Interface edits in a nanobody designed against anthranilate phosphoribosyltransferase

Target, anthranilate phosphoribosyltransferase from Anaerolineae (possibly a single domain): MTTSVNPTKLHQELLAAGLPVVSVASDGRVDYSRDLTTTEQITAAAVIAAHNTSQSTEEARIAAYFDSGISLQDLVFALWYKIMQGDATNADAIQASMDSINTTIH

Starting nanobody: EVQLVESGGGLVQPGGSLRLSCAASDYSISRLMTGWYRQAPGKGREFVAAIYDPSNTLYADSVKGRFTISRDNSKNTVYLQMNSLRAEDTAVYYCAAGDLLDVTAAYWGQGTQVTVSS

The two are predicted to dock like this:
Amino acid sequence: MTTSVNPTKLHQELLAAGLPVVSVASDGRVDYSRDLTTTEQITAAAVIAAHNTSQSTEEARIAAYFDSGISLQDLVFALWYKIMQGDATNADAIQASMDSINTTIH
Amino acid sequence: EVQLVESGGGLVQPGGSLRLSCAASDYSISRLMTGWYRQAPGKGREFVAAIYDPSNTLYADSVKGRFTISRDNSKNTVYLQMNSLRAEDTAVYYCAAGDLLDVTAAYWGQGTQVTVSS
Repeated sequence: MTTSVNPTKLHQELLAAGLPVVSVASDGRVDYSRDLTTTEQITAAAVIAAHNTSQSTEEARIAAYFDSGISLQDLVFALWYKIMQGDATNADAIQASMDSINTTIH
Repeated sequence: EVQLVESGGGLVQPGGSLRLSCAASDYSISRLMTGWYRQAPGKGREFVAAIYDPSNTLYADSVKGRFTISRDNSKNTVYLQMNSLRAEDTAVYYCAAGDLLDVTAAYWGQGTQVTVSS
């Protein structure tokens, strides 16, 4: 697996870094409105590298959530109660477990 | 924030098929648990199906074997293939998503009407 790109997020990160980004494709290809200066090329590479690291961490966390025993059924019920009944008890409990797992995965 | 747009609803005869689409923007669908809920006239909303990935799907008993939920990450879209449709499947179908990195965040689409009528 060579890429874990979130195109929308990477687009925002590149814009925040002052780069003239037009679009980011699902495979991670970035289109700019003009040629980048040498400094801009260095900045873009750093933003992309940081993005890829952040995405790898998110993937590891999600895998750990399921490995810990949180199931799709638990999530569906938790969201159902929150959305339909205004009862976030189950969602908050699951979030607390996820927050604990996050402290071990960077 | 996540925006969800449903499409593919319509009028169909009993026994027919429809394919619903839920396109997500502003967030990767690979980070979302996405599902479908429906609300028939005069009734409350009910769960239909949910997917995180091809190995993690869940269906309501009333649709199991007839509906298939799937995901296409390259199009950032979740699909609901509805086969063998019955009159009782008539409802507004809503796409909903939960963020797997923050399960307190939940999102809804605007809904698409499915009408099964002879």

The site is largely helical. The target's Ile62, Phe66, Leu72, Leu75, Val76, Leu79 and Ile83 form a hydrophobic surface, with acidic Glu58 and Glu59 on one side and basic Lys82 on another. The nanobody meets it with all three CDR loops and several framework residues. Numbering is sequential along each chain and follows no antibody scheme.

All structures and outcomes here are predictions, with no experimental measurements behind them. Each variant is compared with the reference, the best design up to that point.

The predicted interface of D102E is worse than that of the reference. The binder's Asp102, in CDR3, only grazes target Gln95 and Met98, yet with glutamate the nanobody cannot be placed reliably. Such light contacts do not explain why one extra methylene matters. The starting design remains the reference.

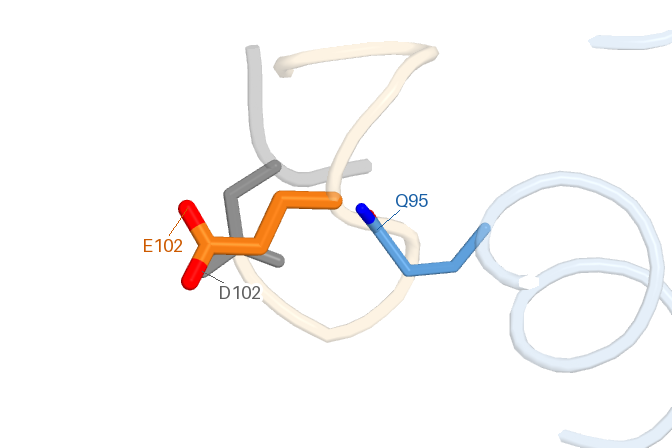
D102E is laid onto the earlier design's pose, with the old side chain in gray, the new one in orange and target Gln95 in blue. Here and below, any dashes link polar atoms that lie close in one sampled model; some don't hold up in repeat predictions, and the text doesn't count them.

Y52L+D102N is predicted to be favorable for binding and becomes the reference. In CDR2, Tyr52 lies against target Ile62 and Phe66, whereas the smaller leucine keeps only Phe66. The binder's Asn102 stays as peripheral as the aspartate, and its framework Tyr37 gains target Met84. Either reduced bulk or the removal of a negative charge could be responsible.

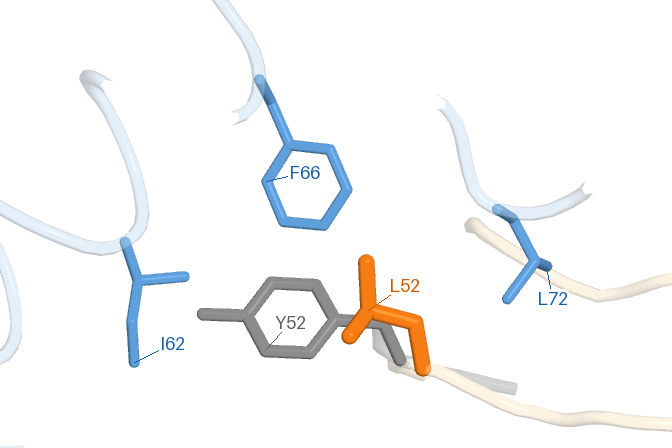
Y52L is shown with target Ile62, Phe66 and Leu72.

For Y27L+R31K+G98L, the computed verdict is beneficial, and all three edits are carried forward. In CDR1, position 27 has no steady partner before or after, while Lys31 keeps the arginine's hydrogen bond to target Gln55 and salt bridge to Glu58 and adds contact with Ile62. In CDR3, Gly98 scarcely reaches target Leu79, but leucine rests on both Leu75 and Leu79. The binder's Tyr37 also gains Leu79. Filling a hydrophobic gap is a plausible contribution, although no edit is isolated.

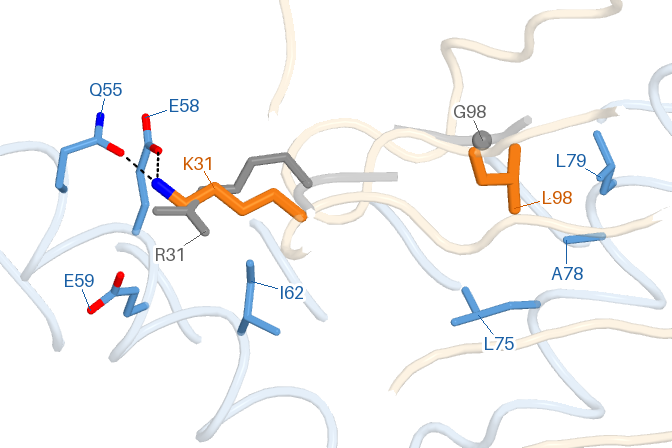
R31K and G98L are shown with target Gln55, Glu58, Ile62, Leu75 and Leu79.

In the model, L101P greatly hurts binding and is discarded. The binder's Leu101 sits against target Glu58 and Ile62, and proline leaves no dependable pose. Proline both removes the projecting side chain and restricts the backbone, so lost packing or a distorted CDR3 may be the cause.

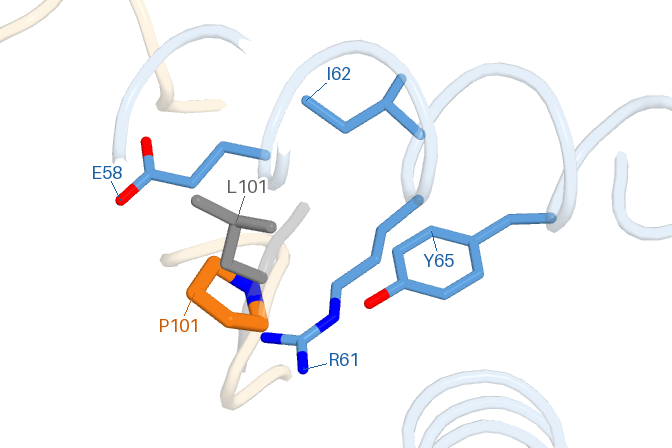
L101P is shown with target Glu58, Arg61, Ile62 and Tyr65.

With L98D+L100F+T104Y in place, the nanobody is expected to bind far worse, and the reference stands. These CDR3 edits replace Leu98 on target Leu75 and Leu79, Leu100 on target Ile62, and Thr104, which touches target Gln95 and makes a backbone hydrogen bond to Lys82. No reliable complex emerges. A carboxylate among leucines is probably costly, and the two aromatic rings may add crowding.

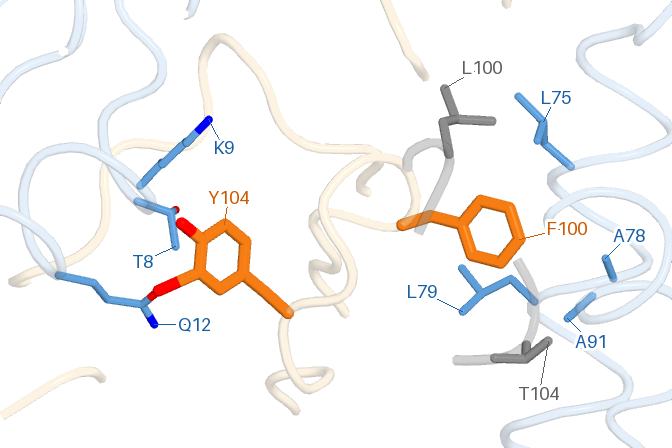
L100F and T104Y are shown with target Thr8, Lys9, Gln12, Leu75 and Leu79.

K31T+A97I+N102Y is predicted to bind far more loosely than the reference and is dropped. Threonine lacks the reach and charge that Lys31 brings to target Gln55 and Glu58. The binder's Ala97 and Asn102 only brush target Leu79 and Gln95, respectively, and both are replaced by larger residues. The pose is uncertain, and the loss cannot be assigned to one edit.

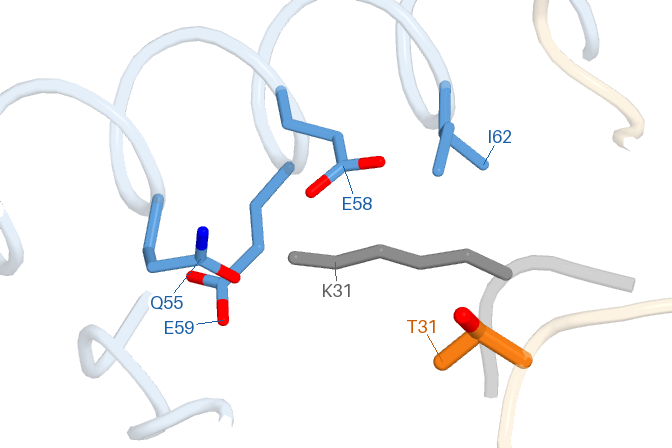
K31T is shown with target Gln55, Glu58, Glu59 and Ile62.

The modelled interface of K31N is worse than that of the reference, so lysine stays. The shorter, neutral asparagine loses the hydrogen bond to target Gln55 and the salt bridge, and merely skims Glu58 and Ile62. The binder's Asn56 also leaves target Leu72. This single edit suggests that length, positive charge or both matter at position 31.

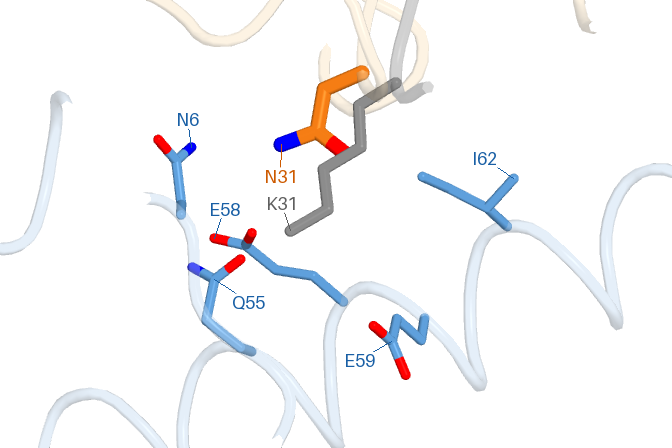
K31N is shown with target Asn6, Gln55, Glu58, Glu59 and Ile62.

A106D is computed to be favorable for binding and joins the reference. In CDR3, Ala106 rests against target Lys82 and Ile83, whereas aspartate forms a salt bridge with Lys82 and touches Leu79. Nearby, binder Val103 exchanges target Ala91 for Leu75, and target Leu79 gains binder Trp108 while losing Met33. Pairing opposite charges at the edge of the hydrophobic surface is the likeliest source of the gain.

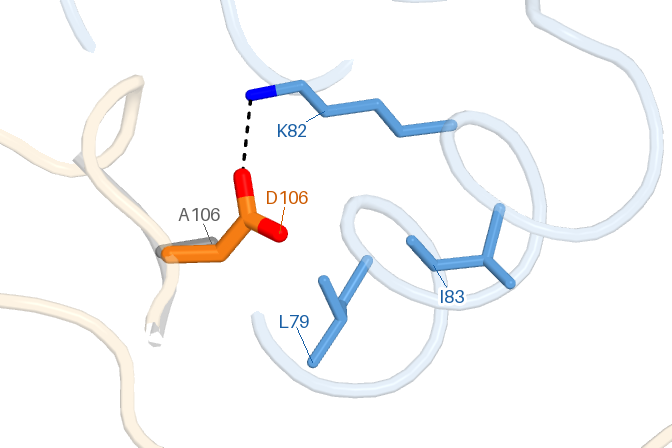
A106D is shown with target Leu79, Lys82 and Ile83.

For S28A+P54E+L58K, the predicted effect is inconsequential, and the edits are not kept. Positions 28 in CDR1 and 54 in CDR2 make no lasting target contact in either form. Lys58 retains the leucine's contacts with target Leu72 and Val76 but loses Gln73. Its aliphatic stem may stand in for much of the leucine.

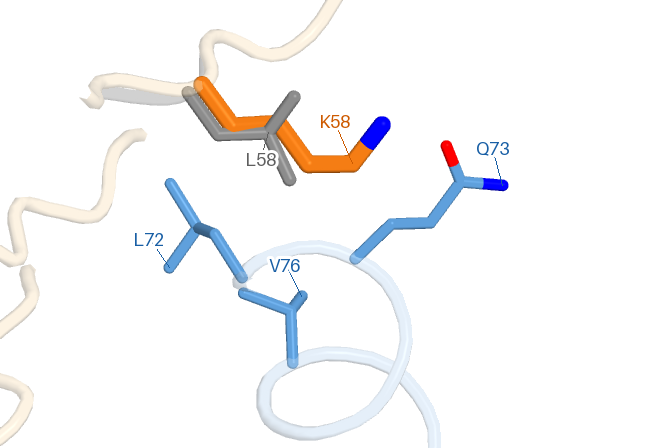
L58K is shown with target Leu72, Gln73 and Val76.

On evaluation, L52M+V103F severely hurts predicted binding and is set aside. Met52 keeps the leucine's contacts with target Phe66 and Leu72. In CDR3, Phe103 keeps the valine's packing with target Leu75, Ile94 and Met98 and its backbone hydrogen bond to Gln95, but no longer packs against Gln95. The binder's Leu98 also loses target Leu79, and its Thr104 loses Gln95. The larger ring may displace neighboring parts of the loop, although methionine could share the blame.

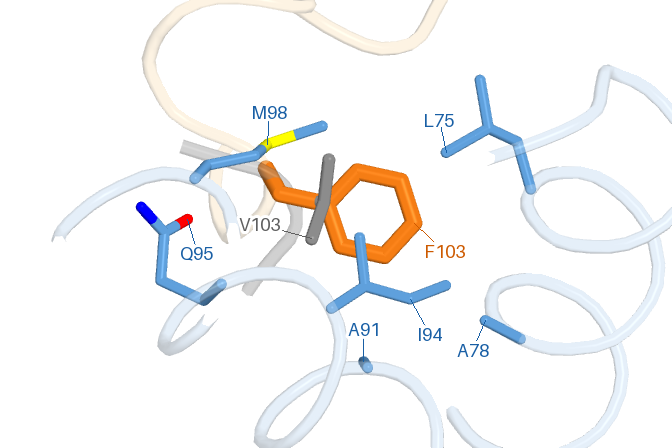
V103F is shown with target Leu75, Ile94, Gln95 and Met98.

With L98W+L100I+D106H, the nanobody is expected to bind much worse, leaving the reference unchanged. Tryptophan adds considerable bulk where Leu98 meets target Leu75 and Leu79, and isoleucine moves the branch point of the side chain lying on target Ile62 and Phe66. Histidine removes the negative charge paired with target Lys82. Any of these could underlie the lack of a well-defined pose.

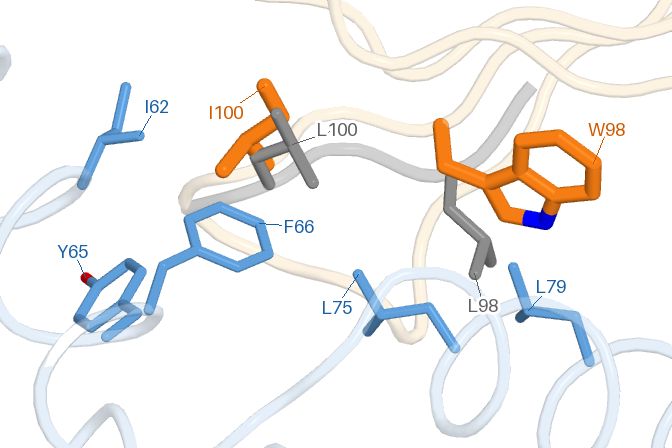
L100I and L98W are shown with target Ile62, Tyr65, Phe66, Leu75 and Leu79.

K31E+L52P+N102R is modelled as far looser than the reference and is not retained. Glu31 would bring a like charge toward target Glu58. Proline replaces the leucine on target Phe66 and Leu72 and may strain CDR2, while arginine puts a long cation at a position that only skirts target Gln95 and Met98. With no trustworthy placement of the nanobody, these explanations remain inferences.

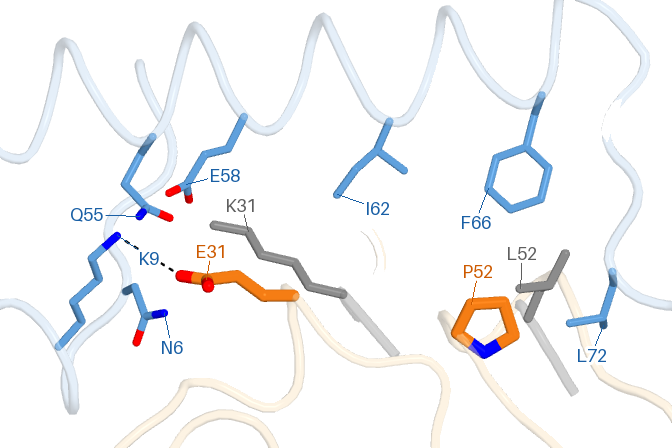
K31E and L52P are shown with target Gln55, Glu58, Ile62, Phe66 and Leu72.

The predicted interface of K31G is far worse than that of the reference, and the edit is rejected. Glycine keeps none of the lysine's contacts with target Gln55, Glu58 and Ile62. The losses spread to the other loops, where binder Asn56, Leu98 and Val103 part from target Leu72, Leu79 and Leu75, respectively. Lys31 therefore appears to help seat the whole nanobody, and the milder penalty for asparagine may reflect its residual contact.

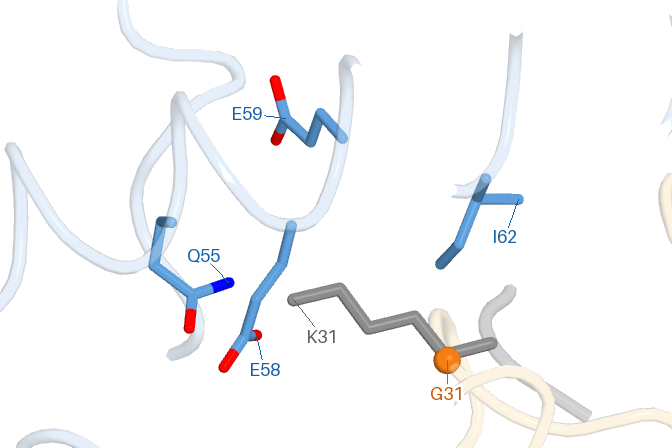
K31G is shown with target Gln55, Glu58, Glu59 and Ile62.

K31A+L98V+D106N is strongly unfavorable for predicted binding and is discarded. The edits remove the binder's charged partners for both target Glu58 and Lys82, and shorten the side chain that reaches target Leu75 and Leu79. No convincing complex results. The single edits at position 31 suggest that losing lysine accounts for at least part of this.

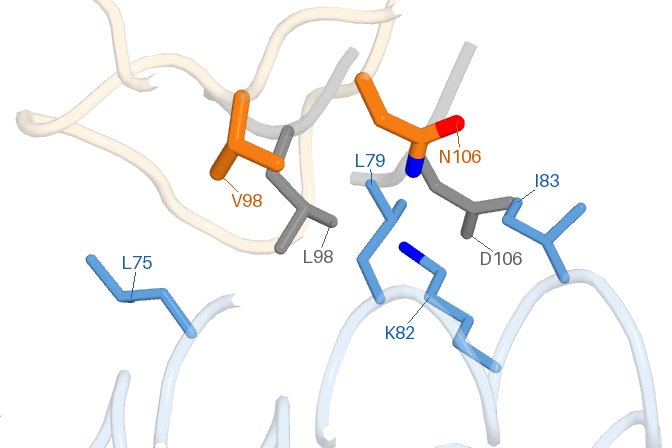
D106N and L98V are shown with target Leu75, Leu79, Lys82 and Ile83.

For I29F+M33Q+L58K, the computed verdict is beneficial, and this variant becomes the reference. In CDR1, neither Ile29 nor Phe29 steadily touches the target, and Gln33 keeps the methionine's contacts with target Leu72 and Leu75 but loses Val76. Lys58 keeps target Gln73 and gives up Leu72 and Val76. Elsewhere, binder Lys31 adds packing against target Glu58, and binder Ala50 reaches Leu72. The edited residues' own contacts do not explain the gain, which might come from a shift in the loops.

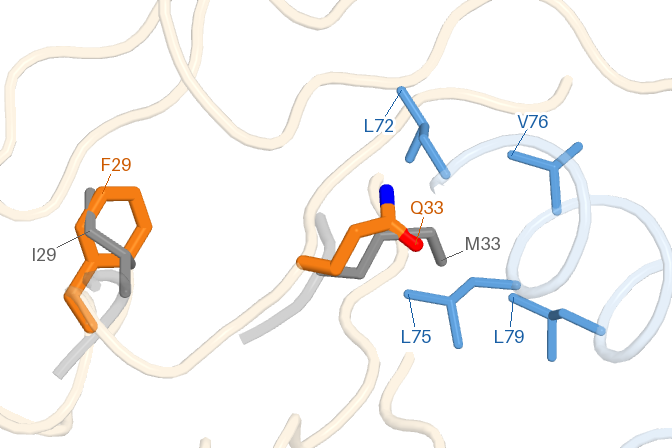
M33Q and I29F are shown with target Leu72, Leu75, Val76 and Leu79.

In the model, L27Y neither helps nor hurts binding, and leucine is retained. The binder's Leu27 now lies against Pro7 and Thr8 near the target's N-terminus, and the restored tyrosine touches only Pro7. This edge of the interface seems to accept either side chain.

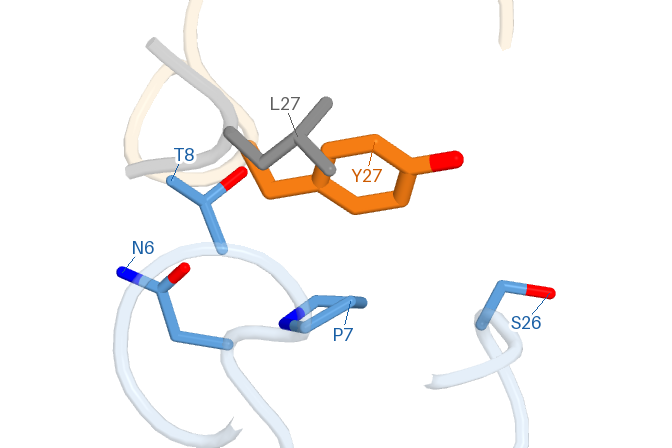
L27Y is shown with target Asn6, Pro7, Thr8 and Ser26.

With L52R+L101V in place, the nanobody is predicted to bind far worse, so the reference holds. Arginine introduces a charge where Leu52 meets target Phe66, and valine shortens the reach of Leu101 toward target Glu58 and Ile62. The variant has no reliable pose, and poorer hydrophobic packing at either position could be the reason.

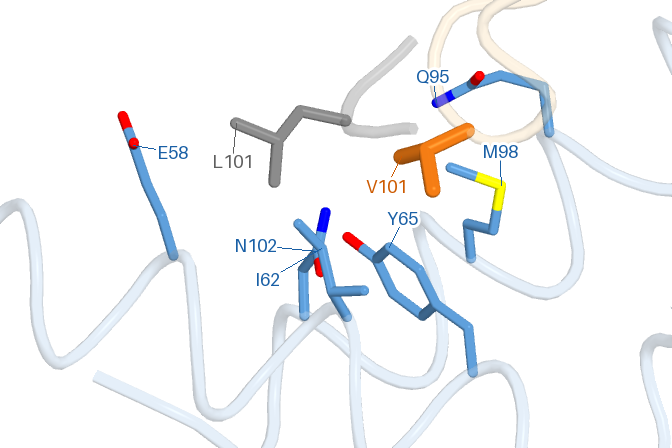
L101V is laid onto the earlier design's pose, with target Glu58, Ile62, Tyr65, Gln95 and Met98.

Q33I+L101H+V103F is expected to be much looser than the reference and is dropped. Isoleucine replaces the glutamine on target Leu72 and Leu75, histidine puts a polar ring by target Glu58 and Ile62, and phenylalanine enlarges the residue facing target Leu75, Ile94 and Met98. The new contacts cannot be established. Phe103 has now appeared in two large losses, which casts suspicion on it without isolating it.

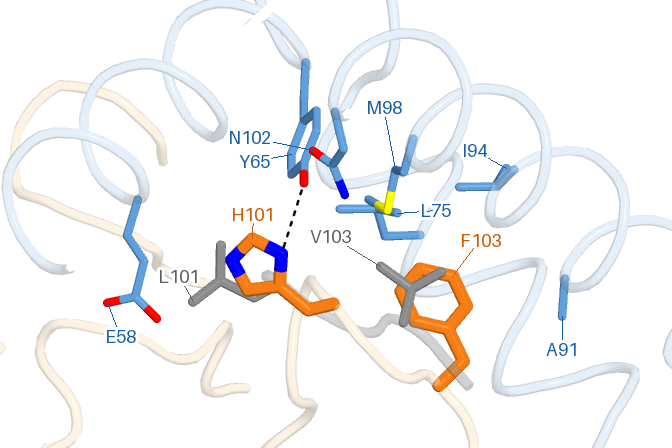
V103F and L101H are shown with target Glu58, Tyr65, Leu75, Ile94 and Met98.

The computed interface of L52Y+N56I+T57A is far worse than that of the reference, and none of these CDR2 edits is kept. Tyr52 regains target Ile62 alongside Phe66, Ile56 touches target Leu72 as the asparagine does, and position 57 remains marginal to Leu72. However, binder Gln33 loses target Leu75, and binder Tyr37 loses Ile83. The local contacts do not account for so large a loss, though a bulkier CDR2 may unsettle the fit elsewhere.

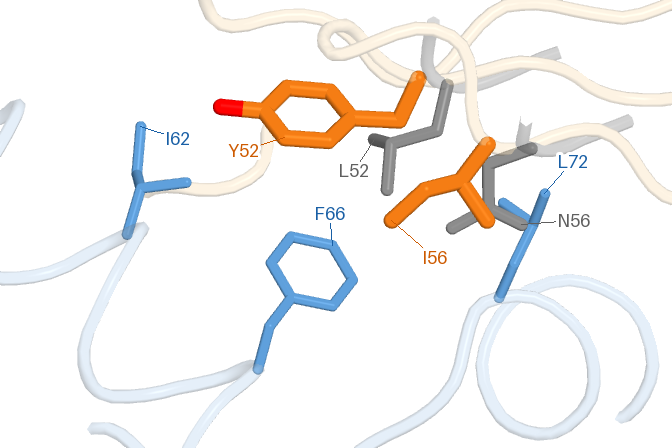
L52Y and N56I are shown with target Ile62, Phe66 and Leu72.

The best design overall carries Y27L+I29F+R31K+M33Q+Y52L+L58K+G98L+D102N+A106D. It is predicted to bind far better than the starting nanobody, and its interface is modelled with confidence.

Final nanobody: EVQLVESGGGLVQPGGSLRLSCAASDLSFSKLQTGWYRQAPGKGREFVAAILDPSNTKYADSVKGRFTISRDNSKNTVYLQMNSLRAEDTAVYYCAALDLLNVTADYWGQGTQVTVSS

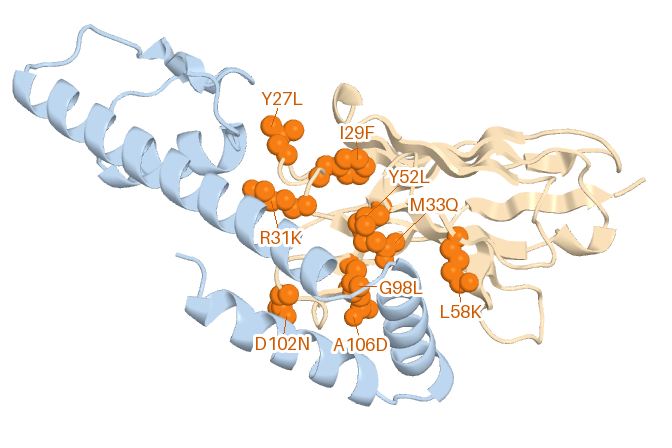
The whole final complex is shown with the target in pale blue, the binder in pale orange and the side chains that differ from the start as orange spheres.

Against this target, the predictions favor a hydrophobic center flanked by two complementary charges. The charges have the clearest support, because single edits test them. Binder position 31 calls for a long, positive side chain that reaches target Gln55 and Glu58, and position 106 benefits from an aspartate facing target Lys82.

Between them, the favored side chains are aliphatic and moderate in size: binder Leu52 on target Phe66, Leu98 on Leu75, Leu100 on Ile62 and Phe66, Leu101 on Glu58 and Ile62, and Val103 among Leu75, Ile94 and Met98. Most of this evidence comes from combined edits. Backbone hydrogen bonds from binder Val103 and Thr104 to target Gln95 and Lys82 hold CDR3, while framework Tyr37, Arg45, Phe47 and Trp108 together cover target Val76, Leu79 and Ile83. Binder positions 27 and 58 appear more tolerant.

The predictions disfavor a short, neutral residue at binder position 31, proline at 101 and glutamate at 102. Less directly, they argue against an acid at 31, charges at 52 or 98, the loss of Asp106, and aromatic bulk at 52, 98, 100 or 103.